Reading a minibinder interface, mutant by mutant

The starting design is a 65-residue minibinder that lays its second and third helices across strands of the target, a glycolipid-binding domain-containing protein from Paraflavitalea. All structures and binding effects described here come from computation, not measurement.

Target sequence: MQQNIIWQGIEYHSLENCILNTTEKGVSVKSVIIGHYEGIIYQVAYQLYANSRWETERLDVMYQLGNKVKKVHLRSDLKGHWSLNDSPAPQFEGCMDVDITLTCFTNTLPIRRLDFTHQPTHPIKVVYIDVLGETVRPVSQQYTWQGSGLYKFENVPNDFEALIKVDDSGLVMFYPELFERSAMAISDYPL

Starting design: SRRSSRKSARDLRRRRRRRGGGRGSRSERKQREAEIAIEIIQKTDDPQIKALAQQFLQQTLQEMQ

The predicted pose of the binder on its target:
């Protein structure tokens, strides 16, 4: 199954074309974001691969901020050990998900990976890719299921929170003040 | 000089107690999408970024019918 999603970044003045392919073997994502923020024209391209349990195995990000181009290559052994740009990254030990700024796709990763029916609240640790800040760092977060496709997202410690609305696939429909989905198409023809 | 951000550097650092606001109507969302695309087209000198923005705009205008 292929899903083609268009998101707009409200705060980020951005548009994203996200192509998600799901098979019995796993999940692959290819996406491009363009936008402007505080006088900077930017482009972000990323590719992500996860297994059938929505555990992220690989992420490749290339981003352009004005004239500057940077790449982030993350690889996981699915046991909480990571490499960053072909070097061991022990600072990411215990991280299971990635979180890329300028998109809300990566919010789907913990929502699909975790079982909220038995425990509605899950603390997690993510590899946080801050595109505009040009950093990659570990961050603690918390997700709480609120019912009816609504998830409370929190930084840990809580200096930010949001109630995120998702569809039945866990894809973000509305992230207050940050993102809104403009379109989605579903296809059975993998390309 | 670049700010560290979690979805938005300014939003993450200010502790978010946002006013209530629902999702925009379909017409409002499409209008906003078109406006963002036009802004990017006007601001960029990069032909690849411009072409991508033009593709977004074309699709959005077609869907607004």
């Amino acid at each position: 199954m292929q899903q083609n999603i268009i998101w707009q970044g409200i705060e980020y003045h951005s548009l994203e074309n996200c192509i998600l392919n799901t098979t019995e073997k796993g999940v692959s994502v290819k996406s491009v974001i363009i936008g402007h923020y505080e006088g900077i024209i930017y482009q972000v391209a990323y590719q992500l691969y996860a297994n059938s349990r929505w555990e992220t195995e690989r992420l490749d990000v290339m981003y352009q901020l004005g004239n500057k181009v940077k790449k982030v290559h993350l690889r996981s052994d699915l046991k909480g050990h990571w490499s960053l740009n072909d070097s061991p990254a022990p600072q990411f030990e215990g991280c299971m998900d990635v979180d890329i700024t300028l998109t809300c796709f990566t919010n789907t990763l913990p929502i699909r990976r975790l079982d909220f029916t038995h425990q509605p609240t899950h603390p997690i640790k993510v590899v946080y890719i801050d595109v505009l800040g040009e950093t990659v760092r570990p961050v603690s977060q918390q997700y709480t299921w609120q019912g009816s496709g609504l998830y409370k997202f929190e930084n840990v410690p809580n200096d930010f929170e949001a109630l995120i609305k998702v569809d039945d696939s866990g894809l973000v429909m509305f992230y207050p003040e940050l993102f809104e989905r403009s379109a989605m198409a579903i296809s059975d023809y993998p390309l | 000089s670049r700010r560290s951000s979690r979805k938005s550097a300014r939003d993450l650092r200010r502790r978010r107690r946002r006013r209530g606001g629902g999702r925009g109507s379909r017409s409002e969302r499409k209008q906003r999408e078109a406006e963002i695309a036009i802004e990017i087209i006007q601001k960029t000198d990069d032909p690849q970024i411009k072409a991508l923005a033009q593709q977004f705009l074309q699709q959005t205008l077609q869907e607004m019918q």

The binder's I36, I40, I49, L52 and F56 cover a patch built around the target's L15, I34 and I41. Nearby, binder residues R23, G24, R29, K30, R32 and E33 make polar contacts in the region of target Q8 and E180 to S182. Each mutant is built from, and compared with, the incumbent, meaning the best design so far.

1. In the presence of E to I at position 33 and I to L at position 36, predicted binding appears diminished. In the incumbent, E33 rests on target L15 and hydrogen-bonds to target S182, while I36 lies over target H13, S14 and L15. The mutant cannot be placed reliably. Isoleucine cannot make that side-chain hydrogen bond and leucine branches differently, so either change could be responsible.

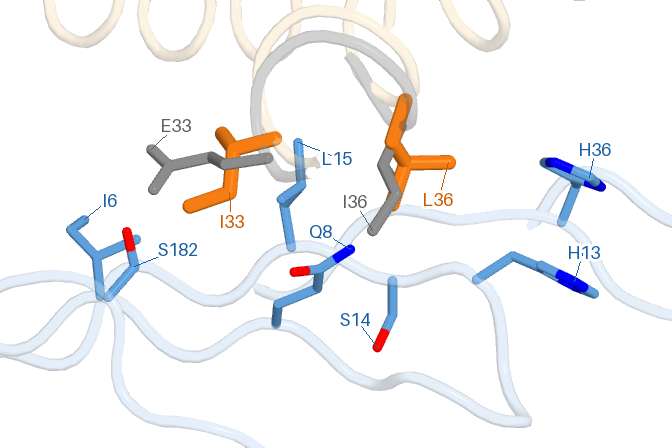
E to I at position 33 and I to L at position 36 near target H13, S14, L15 and S182, with old side chains gray, new ones orange and target residues blue. In every panel, a dashed line is a polar contact in that particular model; the text follows the consensus of the predictions, so the two can differ.

2. If the binder undergoes F to V at position 56 and E to Q at position 63, its complex is predicted to form far less readily. F56, on the third helix, spans target I6, L15, E16, N17 and I34, whereas E63 has no lasting contact. No dependable binding mode emerges, plausibly because valine is too short to cover that surface.

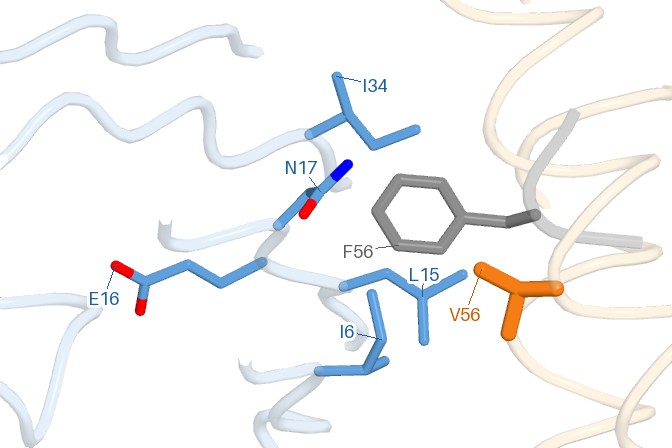
F to V at position 56, with target I6, L15, E16, N17 and I34.

3. The thing to know about G to R at position 21 and K to L at position 43 is that together they strengthen the predicted interaction. Loop position 21 only grazes target F174, before and after. L43 lies against target H36 and I41, as the lysine did. An uncharged, hydrophobic side chain may suit that spot better, but the two mutations are not separated. Both enter the incumbent.

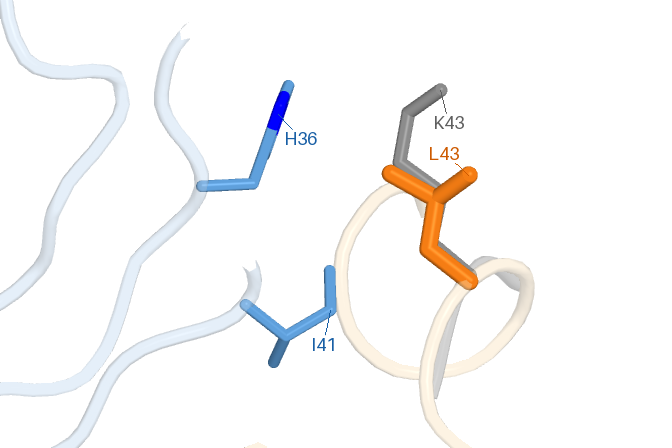
K to L at position 43, with target H36 and I41.

4. Re: S to D at position 1 and R to E at position 29, the mutant is predicted to bind far more loosely. The incumbent's S1 hydrogen-bonds to target I100, T103, N107 and Y175; D1 has no stable contact. E29 keeps the backbone hydrogen bond to target Q8 but puts a negative charge beside target E180, a likely repulsion. The binder shifts, and its R23 and G24 lose hydrogen bonds to target M173 and E180, respectively.

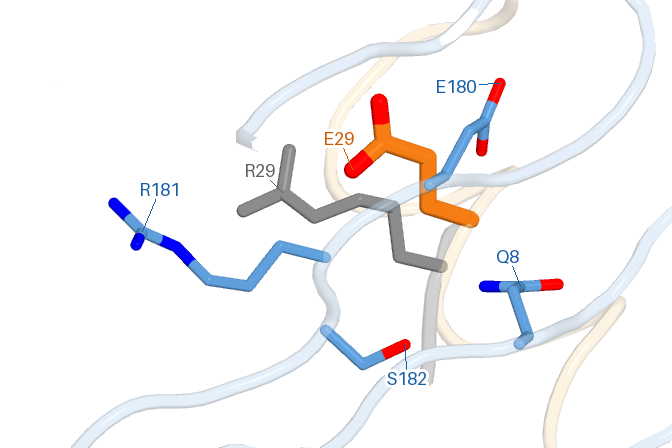
R to E at position 29, with target Q8, E180, R181 and S182.

5. Think of R to P at positions 6 and 23 as neutral for predicted binding. Position 6 has no regular partner either way. R23 forms a salt bridge with target E180 and hydrogen bonds to the backbone of target M173 and R181; P23 retains only the contact with target F174, and the binder repositions. The contacts do not explain why this costs so little. The incumbent stays.

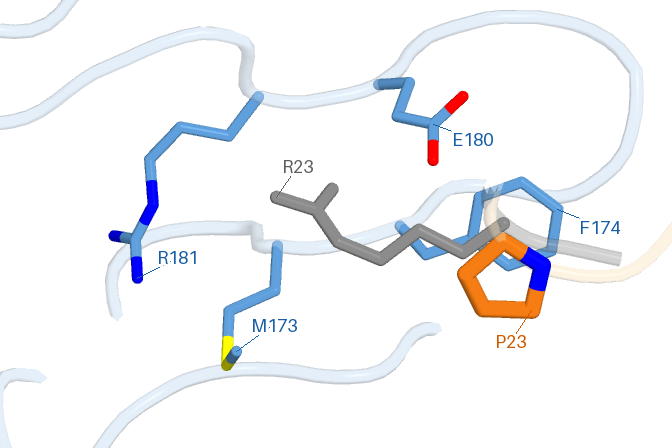
R to P at position 23, with target M173, F174, E180 and R181.

6. For R to L at position 16 and I to V at position 36, the model expects binding to fall sharply, and it finds no convincing placement. R16, on the first helix, has no persistent target contact, so suspicion falls on position 36. Valine is a carbon shorter than isoleucine and may underfill the space over target H13, S14 and L15.

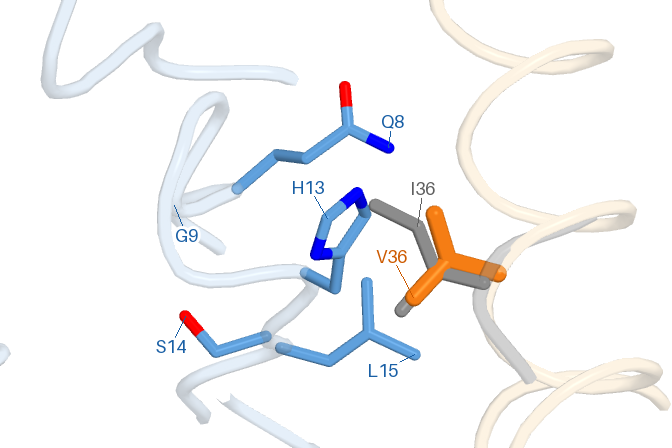
I to V at position 36, with target H13, S14 and L15.

7. With S to P at position 1 and E to Y at position 39, predicted binding appears greatly diminished. Proline removes the hydroxyl from the hydrogen-bonding tip of the binder. Tyrosine replaces a second-helix glutamate that touches and hydrogen-bonds to target H36, and its ring may fit poorly there. The mutant's position is too uncertain to tell which matters.

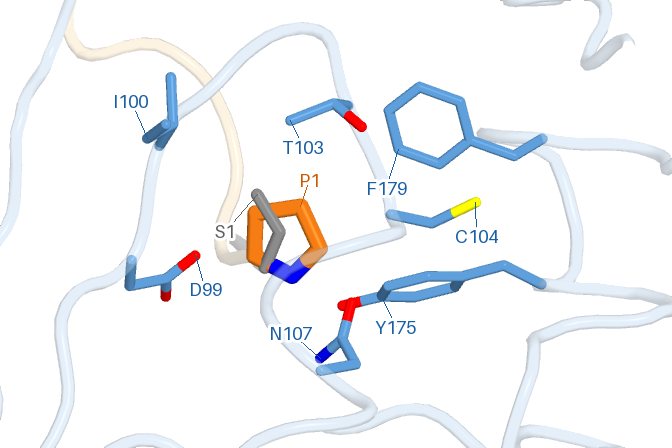
S to P at position 1, with target I100, T103, N107 and Y175.

8. If the binder takes R to H at position 16 and R to Y at position 32, the complex is expected to form much less readily. R32 leans on target Q8 and hydrogen-bonds to it, which a rigid tyrosine may not manage. No reliable arrangement is found. Although R16 lacks a steady contact, both mutants that replace it fare badly, so it cannot be cleared.

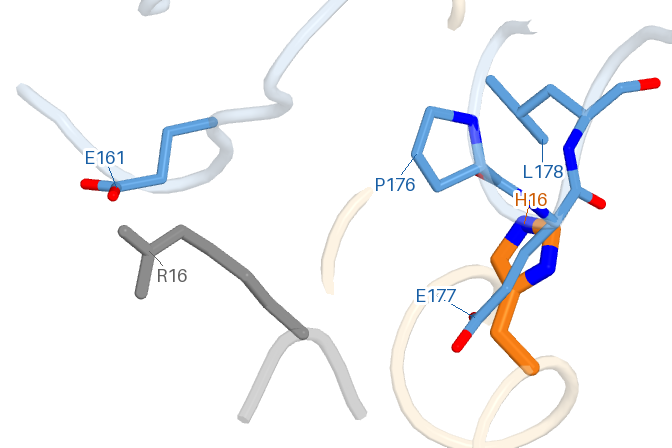
R to H at position 16, overlaid on the earlier design's pose, with target E161, P176, E177 and L178.

9. What to know about R to H at position 13 and I to P at position 49 is that they greatly weaken the predicted interaction, leaving the binding mode unresolved. R13 has no consistent contact, but I49 nestles against target I34, I41 and Q43. Proline offers less hydrophobic reach and could distort the third helix, making it the likelier cause.

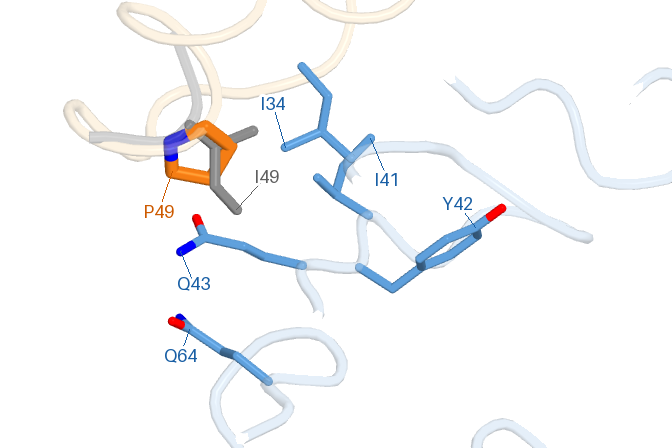
I to P at position 49, with target I34, I41 and Q43.

10. As for G to W at position 22 and A to T at position 37, the model has this mutant binding far more loosely, with no trustworthy placement. G22 only brushes target F174, and A37 only brushes target L15. Such faint contacts explain little. Tryptophan might crowd or stiffen the loop, and β-branched threonine might unsettle the second helix.

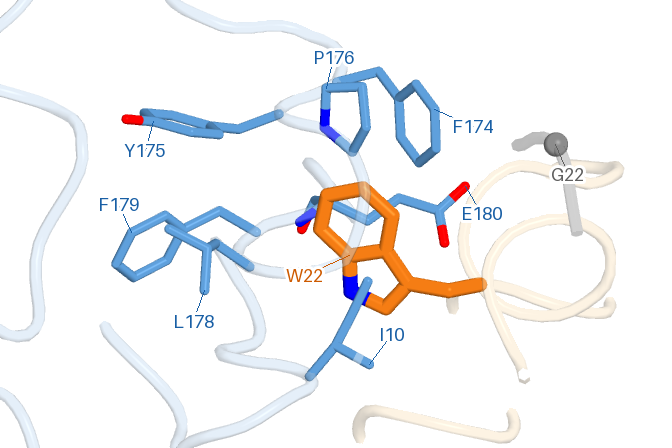
G to W at position 22, overlaid on the earlier design's pose, with target F174, Y175 and E180.

11. Think of K to I at position 30 and F to K at position 56 as a large downgrade to predicted binding. Isoleucine cannot reproduce K30's hydrogen bond to the backbone of target S182. Lysine at 56 trades a ring for a flexible, charged chain near target I6, L15 and I34. Either could explain why the mutant finds no secure seat.

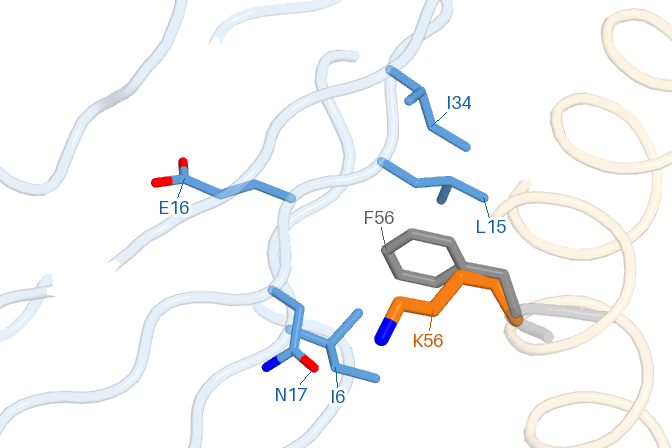
F to K at position 56, with target I6, L15, E16, N17 and I34.

12. For R to S at position 2 and R to I at position 3, the model expects binding to hold. S2 still hydrogen-bonds to target Y128 and touches target F153, without R2's like charge near target R137. I3 gives up a salt bridge with target E11 but meets target F160, and binder S1 gains a backbone hydrogen bond to target D99. These exchanges may cancel; the incumbent stays.

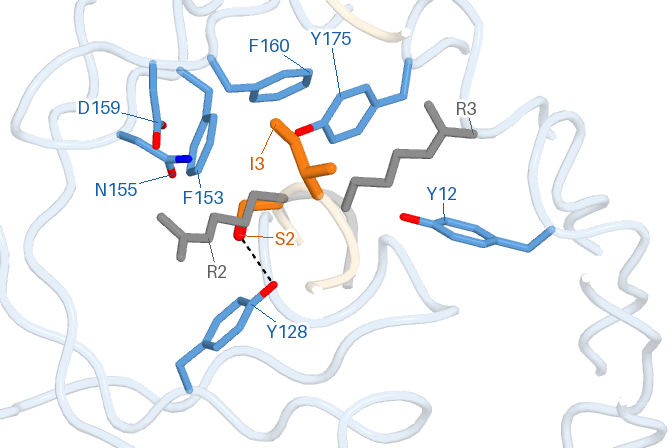
R to S at position 2 and R to I at position 3, with target Y128, F153, N155 and F160.

13. In the presence of R to A at position 19 and F to H at position 56, predicted binding appears enhanced. Loop position 19 has no stable partner in either form. H56 keeps contact with target I6 and L15 but no longer reaches target E16, N17 or I34. A smaller, more polar ring may suit this partly polar surface, though the contacts alone do not explain the gain. Both mutations join the incumbent.

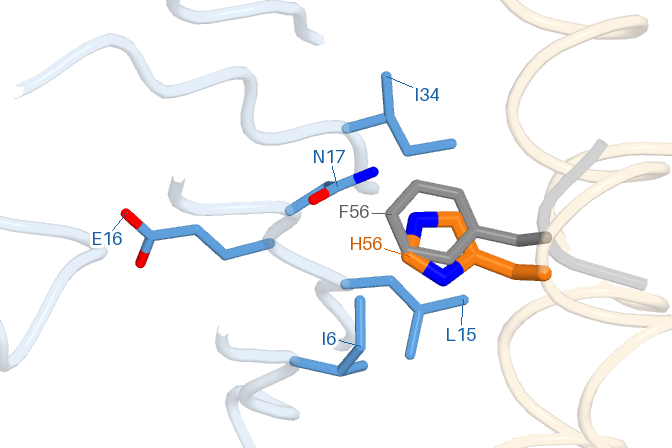
F to H at position 56, with target I6, L15, E16, N17 and I34.

14. If the binder undergoes S to N at position 5 and H to F at position 56, the complex is predicted to form less readily. N5 just skims target R137 and D159, where S5 has no lasting contact. F56 regains target E16, N17 and I34. Binder R29 adds a hydrogen bond to the backbone of target R181, while binder R23 brings a like charge near that residue. A broader footprint does not guarantee a better prediction.

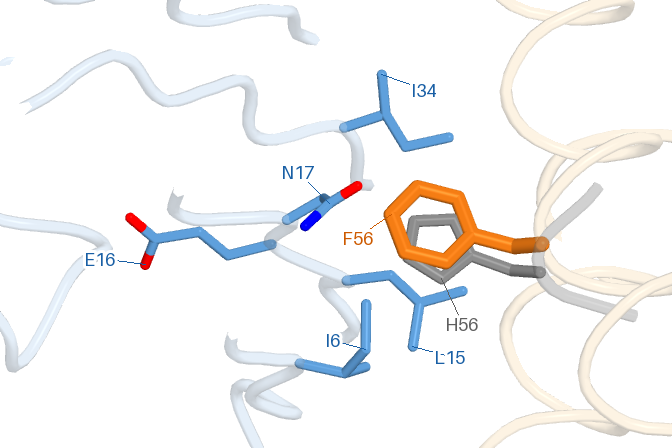
H to F at position 56, with target I6, L15, E16, N17 and I34.

15. The thing to know about R to P at positions 6 and 23, now on the updated incumbent, is that it leaves the predicted interaction about the same. P6 lightly touches target Y12. P23 again keeps target F174 while losing the arginine's salt bridge and hydrogen bonds. The binder shifts, and its R29 gains a hydrogen bond to the backbone of target R181, perhaps compensating. The prolines are not kept.

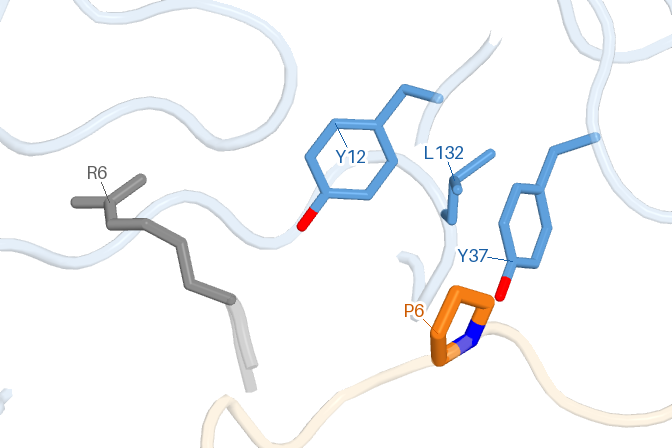
R to P at position 6, with the old binder overlaid on the new pose, near target Y12, Y37 and L132.

16. Re: A to S at position 9 and H to F at position 56, predicted binding is looser. Position 9 has no steady target contact in either form. F56 recovers its wider footprint, and binder R23 and R29 add contacts with target M173 and R181, respectively. Restoring phenylalanine has now lost ground alongside two different companion mutations, which suggests that histidine itself is preferred.

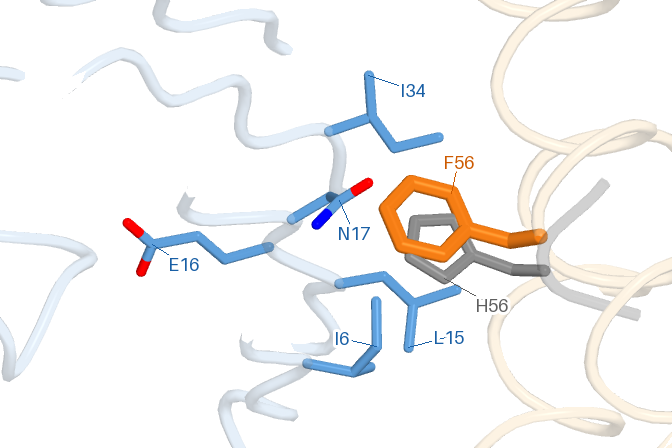
H to F at position 56, with target I6, L15, E16, N17 and I34.

17. Think of S to T at position 5 and K to R at position 7 as a neutral change in the prediction. Neither original residue has a firm contact. T5 grazes target D130, R7 forms a salt bridge with target E177, and binder R2 and R3 pick up further contacts. Interactions made by a probably flexible tail may be worth little. The incumbent stays.

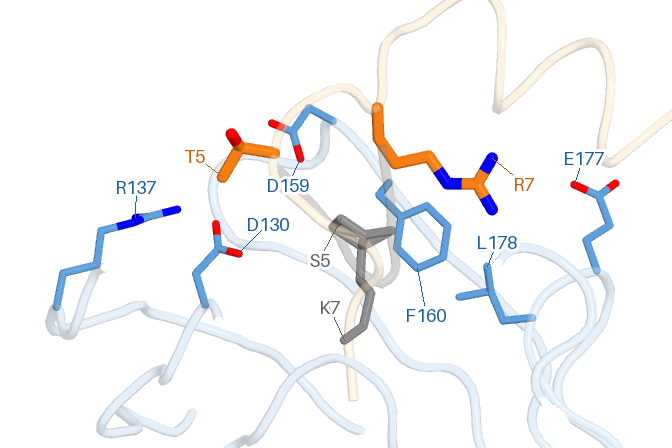
S to T at position 5 and K to R at position 7, with the old binder overlaid on the new pose, near target D130 and E177.

18. For K to S at position 30 and D to W at position 46, the model expects binding to fall steeply, and the mutant cannot be confidently positioned. Serine is probably too short to reach the backbone of target S182 as K30 does. D46 makes only slight contact with target Q64, but tryptophan might disturb the turn into the third helix. Both K30 replacements fare badly, though neither is made alone.

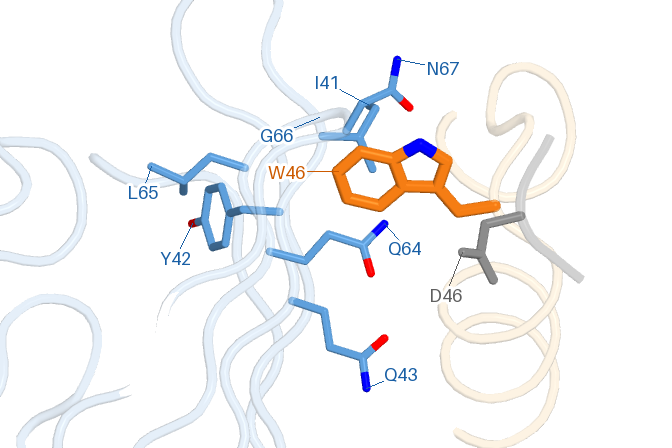
D to W at position 46, overlaid on the earlier design's pose, with target I41, Q43 and Q64.

The best design overall is mutant 13, which carries R to A at position 19, G to R at position 21, K to L at position 43 and F to H at position 56. It is predicted to bind far better than the starting design, and its interface is modelled with confidence.

Final design: SRRSSRKSARDLRRRRRRAGRGRGSRSERKQREAEIAIEIIQLTDDPQIKALAQQHLQQTLQEMQ

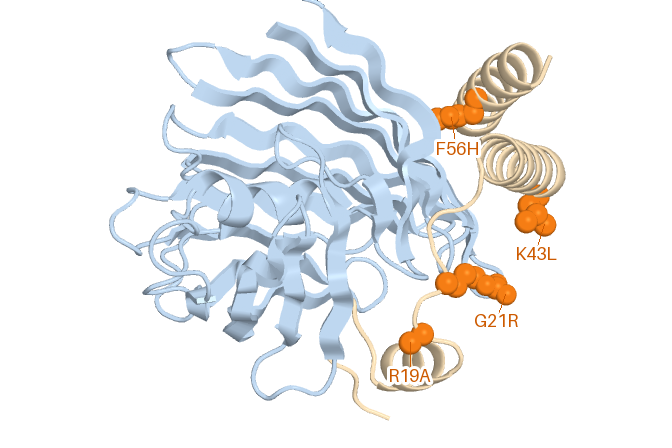
The whole final complex, with the target pale blue, the binder pale orange and side chains that differ from the start as orange spheres.

The predictions favor a binder that covers the target's strands with well-fitted hydrophobic side chains: I36 over target H13 to L15, I40, I49 and L52 around target I34, and L43 beside target H36 and I41. At binder position 56, facing target I6 and L15, they favor histidine over phenylalanine, while mutants carrying valine or lysine fare badly.

They also favor keeping the polar partners: binder R29 and R32 near target Q8 and E180, K30 and E33 at target S182, and E39 at target H36. Binder R23 and tail positions 2, 3 and 5 to 7 look more forgiving. The changes to avoid appear to be a negative charge at 29, a reshaped side chain at 36, proline at 49, and tryptophan at loop positions 22 or 46. Because every mutant carries two mutations, each of these position-level lessons remains an inference.